Designing a minibinder against FpoO

The site on FpoO, a subunit of the F420H2 dehydrogenase of Methanohalobium, poses a mixed chemical problem. Exposed isoleucines and prolines sit beside arginines and lysines, so a binder has to cover greasy surface while accommodating positive charge and polar backbone. All structures and binding outcomes here come from computation, and none from measurement.

Target sequence: MADCELCGESLPTLCPVRVYAPRLIITYPEGVCKGLCPTCVKAAEDTYSKLDQSILSVSSGKCNLCGKPTRLYPVEVQIPSFKQGVEKVDMNLCRTCLEACHETHEKYHEKFEEAYH

Starting binder: HLLYYIKKMSERMKKVFERVVKIYKKFAPKEESPEEFLKLFLESLIYYARDIEGFSDKEIEILVNAMIAVYKILNN

Predicted structure:
């Protein structure tokens, strides 16, 4: 069992997303794999598809996946809520991490399509 | 000048520096701001040189200045 890096949901298998943390880029130039649940990968893909449409609320800060201090884009994540079962919150990802999530989404496209059909 | 700093490097430093430059060349083209990327890259170099390789402050200074020299060559 492993926890999703964005929503914290524990699953036996997570989608691997290759992340390049700025402090570790020389130590781990091939990046490190972080696990996301399929729901969070799809949420990141939704934000990725909107990047060039100028409809996203852009912010600055540290990316929730790689920690890079840069321009960030909101990804709607579902987290457990004690009273509501699930709460929707925005997590902020940089463009590079959104691209990494997109690559994972494309690589596992058949799995996502099967799950929704 | 890059040659000035390379002449001050031990063989161990030269091997690390060669690897560091290869990594810089891999990632720098993907970045929007070369200047901001250099700042983050130098922080990573200092961390790696001090905490992983165990280089002295003087050796780290040489490596950092050599990397800045490479940056200037690649971005002119």
């Amino acid at each position: 069992m492993a926890d999703c890096e964005l929503c914290g949901e524990s699953l036996p298998t997570l989608c691997p997303v290759r992340v390049y943390a700025p402090r570790l880029i020389i130590t781990y130039p091939e990046g490190v794999c972080k696990g996301l649940c399929p729901t969070c990968v799809k949420a990141a893909e939704d934000t990725y598809s909107k990047l060039d449409q100028s409809i996203l609320s852009v912010s600055s800060g540290k990316c929730n996946l790689c920690g890079k201090p840069t321009r960030l884009y909101p990804v709607e994540v579902q987290i457990p809520s004690f009273k509501q079962g699930v709460e929707k919150v925005d997590m902020n990802l940089c463009r590079t991490c959104l691209e990494a999530c997109h690559e994972t989404h494309e690589k596992y496209h058949e799995k996502f399509e099967e799950a929704y059909h | 000048h890059l040659l000035y700093y390379i002449k001050k490097m031990s063989e161990r430093m030269k091997k690390v520096f060669e690897r560091v430059v290869k990594i810089y060349k891999k990632f720098a083209p993907k970045e929007e701001s070369p200047e901001e990327f250099l700042k983050l890259f130098l922080e990573s170099l200092i961390y790696y040189a001090r905490d992983i390789e165990g280089f002295s402050d003087k050796e780290i200074e040489i490596l950092v200045n050599a990397m800045i020299a490479v940056y200037k060559i690649l971005n002119n």

In the starting model, the binder's second and third helices gather around Ile25 and Ile26, on a short target helix. The binder loop joining them lies near a target strand carrying Lys68 and Pro69. Each mutant is built from and compared with the best design so far, called the reference.

1. Leu40Glu, in the binder's third helix, is predicted to bind better. The leucine lay against target Pro22, Lys68 and Pro69, whereas the glutamate forms salt bridges with target Arg23 and Lys62. The pose also shifts, with binder Glu32 gaining a salt bridge to target Arg71 and binder Glu31 losing one to target Lys68. An acid suits these basic surroundings, though the gain may owe something to the whole rearrangement. This mutant becomes the reference.

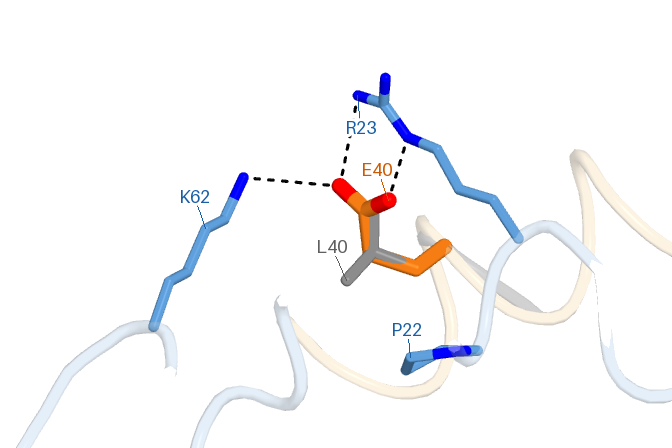
Leu40Glu near target Pro22, Arg23 and Lys62, with the old binder overlaid on the new pose, the old side chain gray, the new one orange and target residues blue. Each close-up shows one of several predicted models, with close polar atoms joined by dashes; only those that persist from model to model count as bonds in the text.

2. Glu36Met, Leu45Ile, Tyr48Phe and Ile52Leu together make a far poorer predicted binder, with no reliable placement on the target. In the reference, these third-helix residues meet target Pro69 (Glu36), Ile26 (Leu45 and Tyr48) and Thr27 (Tyr48 and, faintly, Ile52). Three of the edits look conservative, but the loss cannot be assigned to any one of the four.

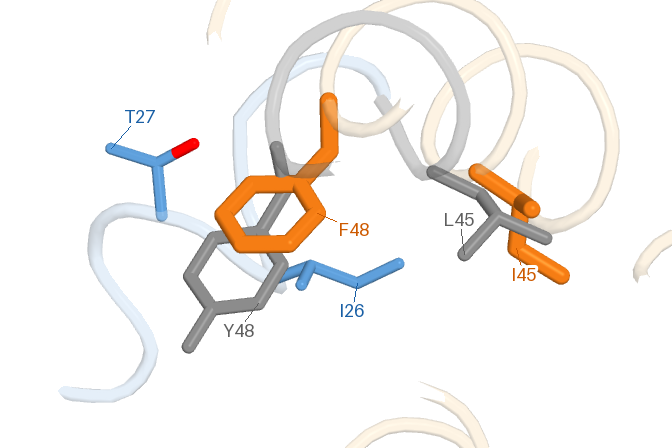
Tyr48Phe and Leu45Ile beside target Ile26 and Thr27.

3. With Phe27Met, Pro29Gln, Ser33Leu and Ser44Met, predicted affinity decreases sharply and the docking becomes uncertain. Binder Phe27 had covered target Tyr20 and Ile25, while binder Pro29 and Ser33 touched target Lys68 and Pro69 respectively. Binder Ser44 had hydrogen bonded to the target backbone at Arg23, Ile25 and Ile26. Methionine cannot replace that hydroxyl, which is one plausible cause among several.

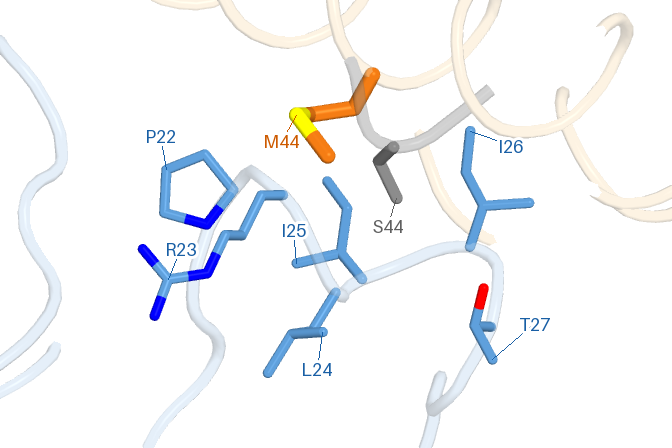
Ser44Met against the target stretch from Pro22 to Thr27.

4. Glu40Ala comes out behind in the prediction. Alanine touches only target Pro22, giving up the salt bridges to Arg23 and Lys62. Binder Glu32 also loses target Arg71, although binder Glu31 regains target Lys68. A methyl group offers neither charge nor much surface, which probably explains the decline. Glu40 stays.

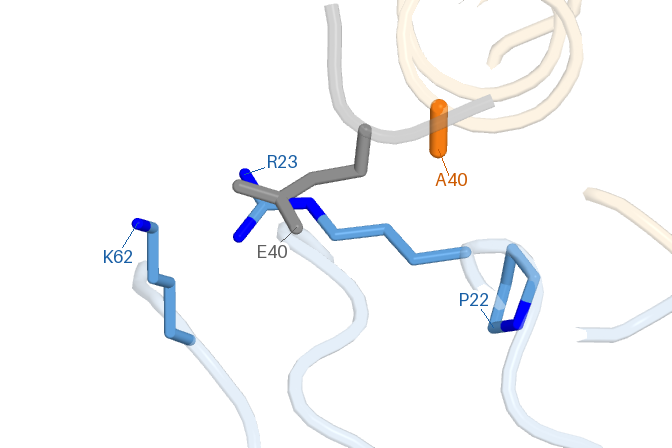
Glu40Ala with target Pro22, Arg23 and Lys62.

5. Glu32Arg, in the binder's connecting loop, is predicted to bind far worse, and no dependable pose emerges. The glutamate had formed a salt bridge with target Arg71 and a hydrogen bond to its backbone. Reversing the charge sets one arginine against another, so repulsion on top of the lost pairing is the likely cause.

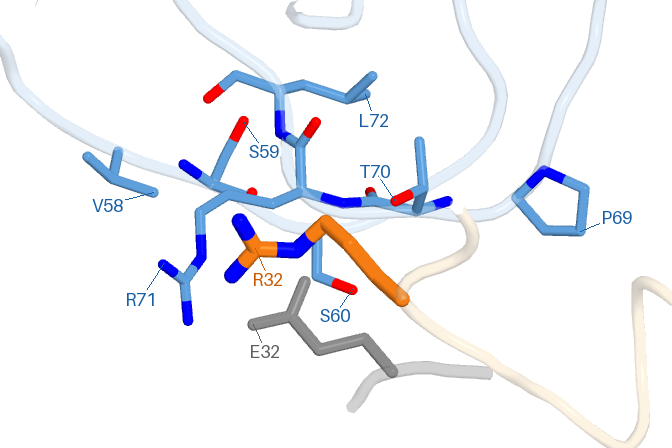
Glu32Arg overlaid on the earlier pose, near target Ser60, Pro69, Thr70 and Arg71.

6. Pro29Leu, in the same binder loop, is a much poorer predicted binder and cannot be placed with confidence. The proline had rested against target Lys68. Leucine is also hydrophobic, but it lacks the ring that restrains the backbone, so the proline may matter chiefly for shaping the loop.

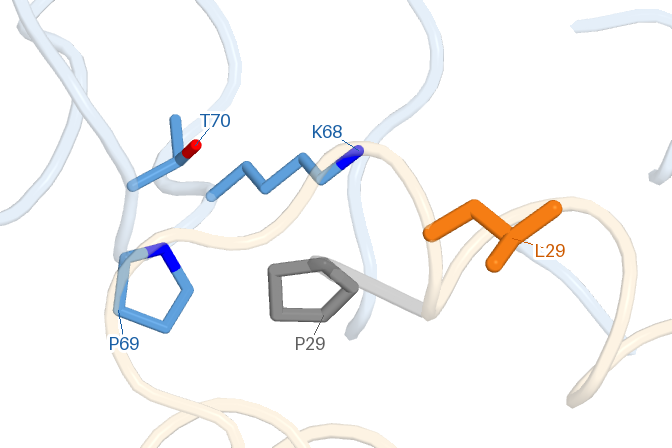
Pro29Leu overlaid on the earlier pose, beside target Lys68, Pro69 and Thr70.

7. Arg19Glu, Glu40Asp, Phe41Met and Glu43Ala come out far behind in the prediction, without a settled pose. Binder Arg19 had hydrogen bonded to the backbone of target Ile26, and binder Phe41 had covered Ile25 and Ile26. Both glutamates had paired with target Arg23, and Glu40 also with Lys62. Shortening one acid and removing the other could weaken that pairing, but the other edits may be just as responsible.

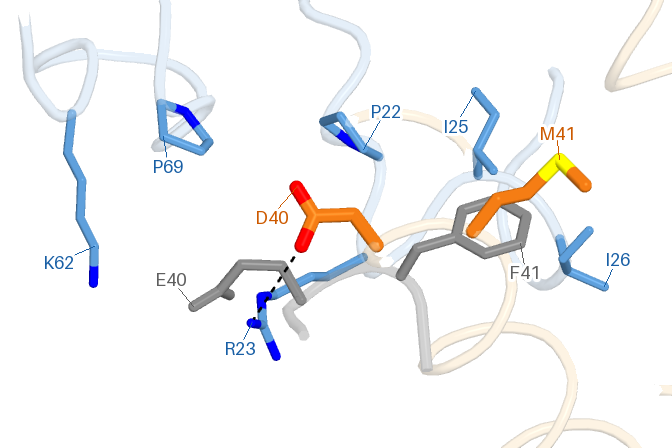
Glu40Asp and Phe41Met among target Arg23, Ile25, Ile26 and Lys62.

8. Phe27Trp, Glu36Ser, Leu45Asn and Tyr48Ala are together predicted to bind far worse, leaving no trustworthy model of the complex. Tryptophan needs more room than the phenylalanine did at target Tyr20 and Ile25. The other edits shorten the side chain touching target Pro69 and strip hydrophobic cover from Ile26 and Thr27. Crowding, lost burial or both could be at fault.

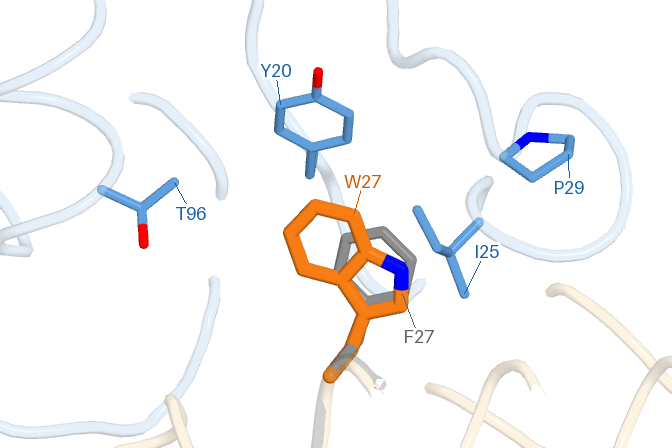
Phe27Trp overlaid on the earlier pose, near target Tyr20, Ile25, Pro29 and Thr96.

9. Predicted affinity decreases steeply with Phe27Leu alone, in the binder's second helix. Leucine still meets target Tyr20 but no longer reaches Ile25. Binder Ile23 slips from target Ile25 to Ile26, and binder Glu36 and Phe37 lose target Pro69 and Pro22 respectively. New polar contacts from binder Glu31 and Glu32 do not compensate. A flat six-membered ring seems to fill this spot in a way that leucine cannot.

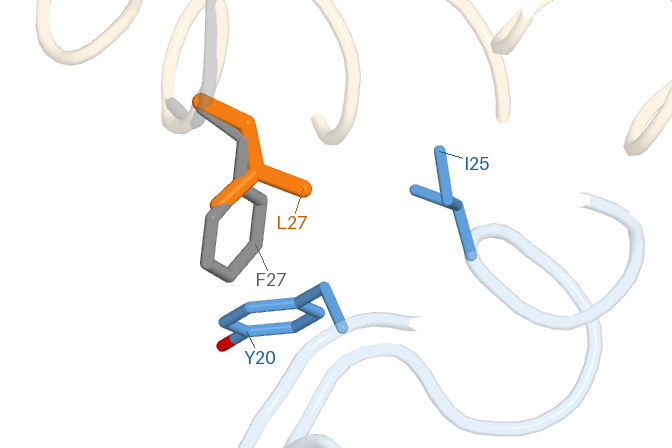
Phe27Leu with target Tyr20 and Ile25, the old binder overlaid on the new pose.

10. Ser33Met, in the binder loop, is a better predicted binder. Serine touched only target Pro69, while methionine extends across Ser60, Gly61, Pro69 and Thr70. Binder Glu32 also gains a hydrogen bond to target Ser60. A long, flexible, nonpolar side chain probably suits these strands because their small residues leave room for it to lie close. The mutant is the new reference.

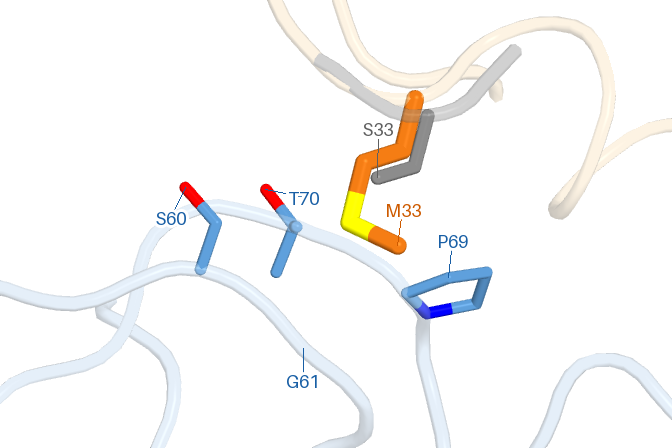
Ser33Met with target Ser60, Gly61, Pro69 and Thr70.

11. Val20Met, Ile23Arg, Phe37Glu and Ser44Thr make a far poorer predicted binder, whose position is unresolved. Binder Val20 had touched target Ile26, binder Ile23 had met target Ile25 and Pro29, and binder Phe37 had spanned target Pro22, Lys68 and Pro69. Placing charges on these largely nonpolar surfaces is likely costly. Threonine also adds a methyl group where binder Ser44 meets the target backbone, but its effect cannot be separated.

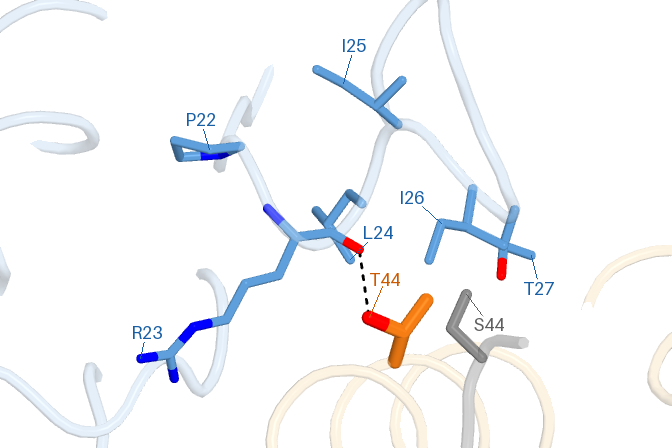
Ser44Thr beside target Arg23, Ile25, Ile26 and their neighbors.

12. His1Glu, Pro29Gly, Arg50Glu and Ile73Leu are predicted to bind worse. Of these binder positions, only 29 had a consistent target contact, with Lys68, and glycine loses it. Target Lys68 also loses binder Phe37 and a hydrogen bond from the binder Phe27 backbone, while binder Met33 leaves target Ser60. A looser loop would fit these changes and the Pro29Leu result, although the other edits could act indirectly.

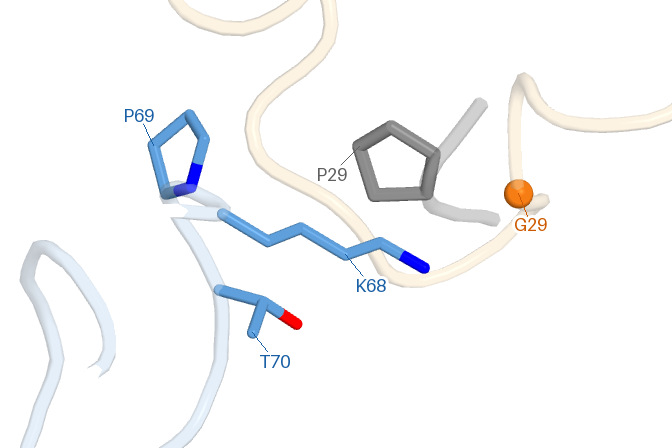
Pro29Gly near target Lys68, Pro69 and Thr70.

13. Tyr48Val, in the binder's third helix, comes out behind in the prediction. Tyrosine covered target Ile26 and Thr27, but valine reaches only Ile26. Binder Leu45 also loses target Ile26, and binder Ser44 loses its hydrogen bond to the Ile25 backbone. The short, branched side chain apparently supports this end of the interface less well.

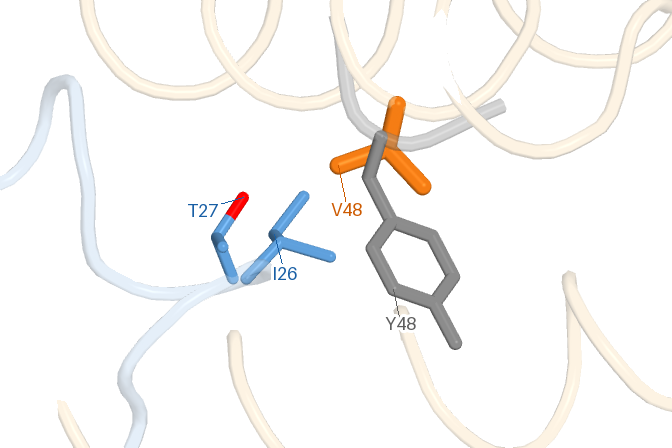
Tyr48Val beside target Ile26 and Thr27.

14. Phe27Tyr leaves predicted affinity about the same. The ring still lies against target Tyr20 and Ile25, the backbone hydrogen bond to target Lys68 remains, and a new hydrogen bond reaches the backbone of target Pro29. That bond may only repay the cost of taking the hydroxyl out of water. The reference keeps Phe27.

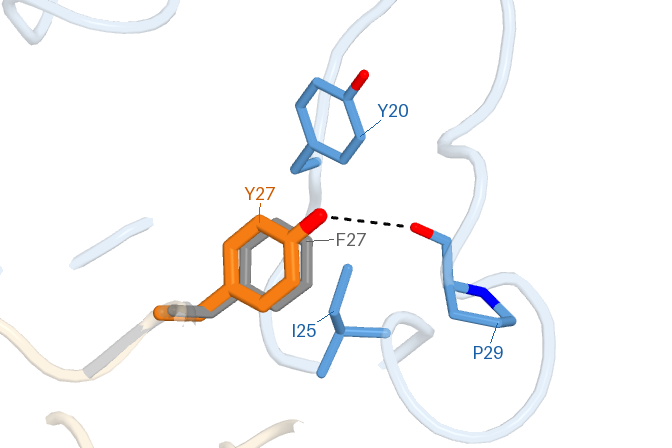
Phe27Tyr with target Tyr20, Ile25 and Pro29.

15. Tyr48Asn is a poorer predicted binder. Asparagine keeps contact with target Ile26 and trades the tyrosine's packing against Thr27 for a hydrogen bond. Taken with the valine result, this suggests that a ring's broad surface is useful here and that a hydrogen bond alone does not replace it.

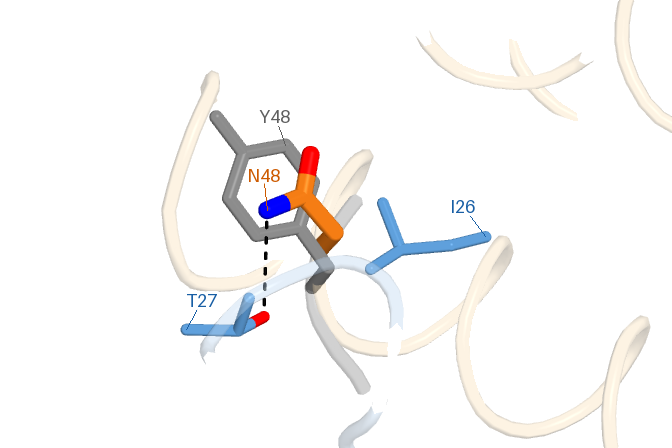
Tyr48Asn beside target Ile26 and Thr27.

16. Ser44Glu, in the binder's third helix, is predicted to bind far worse. Glutamate touches target Arg23, Leu24 and Ile26 and hydrogen bonds to Thr27, but the serine's bonds to the backbone of Arg23, Ile25 and Ile26 disappear. Binder Ile23 also loses target Pro29. A small hydroxyl can both donate and accept hydrogen bonds in this tight space, whereas a carboxylate only accepts and is probably too large.

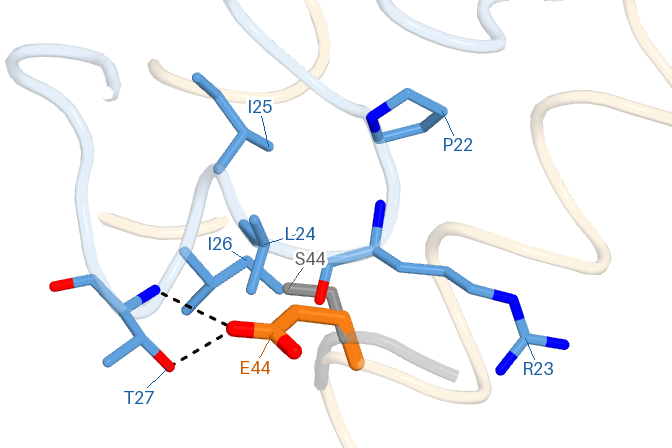
Ser44Glu against the target stretch from Pro22 to Thr27.

17. With Phe27Tyr, Glu40Leu, Tyr47Phe and Tyr48His, predicted affinity increases. Binder Tyr27 now hydrogen bonds to the target Tyr20 backbone and adds packing against Pro22 and Lys68. Binder Leu40 gives up the salt bridges but covers target Pro22, Arg23 and Pro69. Binder Phe47 settles against target Thr27, which the tyrosine only grazed, and binder His48 keeps a ring on Ile26 while hydrogen bonding to Thr27. No single edit can take the credit: Tyr27 alone was neutral, and Leu40 earlier trailed glutamate, so context appears to matter. All four are carried forward.

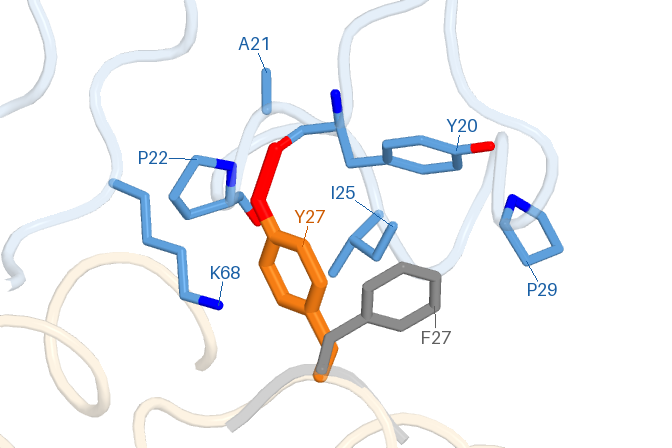
Phe27Tyr among target Tyr20, Pro22, Ile25 and Lys68.

Mutant 17 is the best design overall, predicted to bind far better than the start and modelled with a confident interface. Position 40 has returned to leucine, so the net edits are Phe27Tyr, Ser33Met, Tyr47Phe and Tyr48His.

Final binder: HLLYYIKKMSERMKKVFERVVKIYKKYAPKEEMPEEFLKLFLESLIFHARDIEGFSDKEIEILVNAMIAVYKILNN

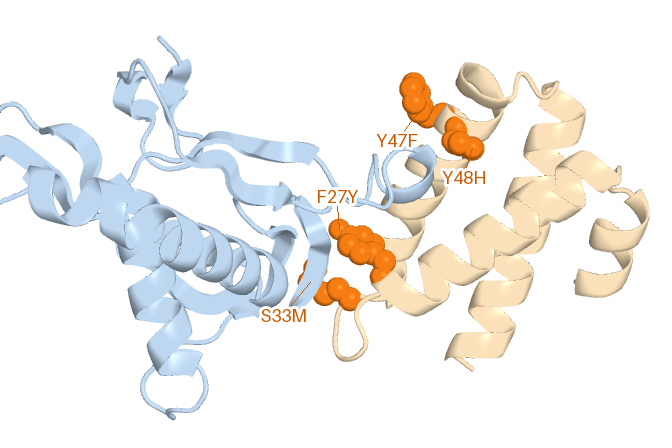
The whole final complex, with the target pale blue, the binder pale orange and side chains that differ from the start as orange spheres.

For this target, the predictions favor a hydrophobic collar around Ile25 and Ile26, supplied by binder Val20, Ile23, Phe41 and Leu45, although none of these was changed alone. Within it, they favor serine at binder position 44 to meet the target backbone. Binder position 27 does best with phenylalanine or tyrosine against target Tyr20 and Ile25, and position 48 with a ring such as tyrosine or histidine against Ile26 and Thr27.

In the binder loop, the predictions favor proline at 29, glutamate at 32 facing target Arg71, and methionine at 33 across target Ser60, Gly61 and Pro69. Binder position 40 can take glutamate or leucine depending on its neighbors, and the final model also has binder Phe37 over the target's Pro22 and Pro69 and binder Glu43 paired with target Arg23. They disfavor a positive charge at binder position 32, a large side chain at 44, loss of the loop proline, and smaller, nonaromatic replacements at 27, 40 or 48.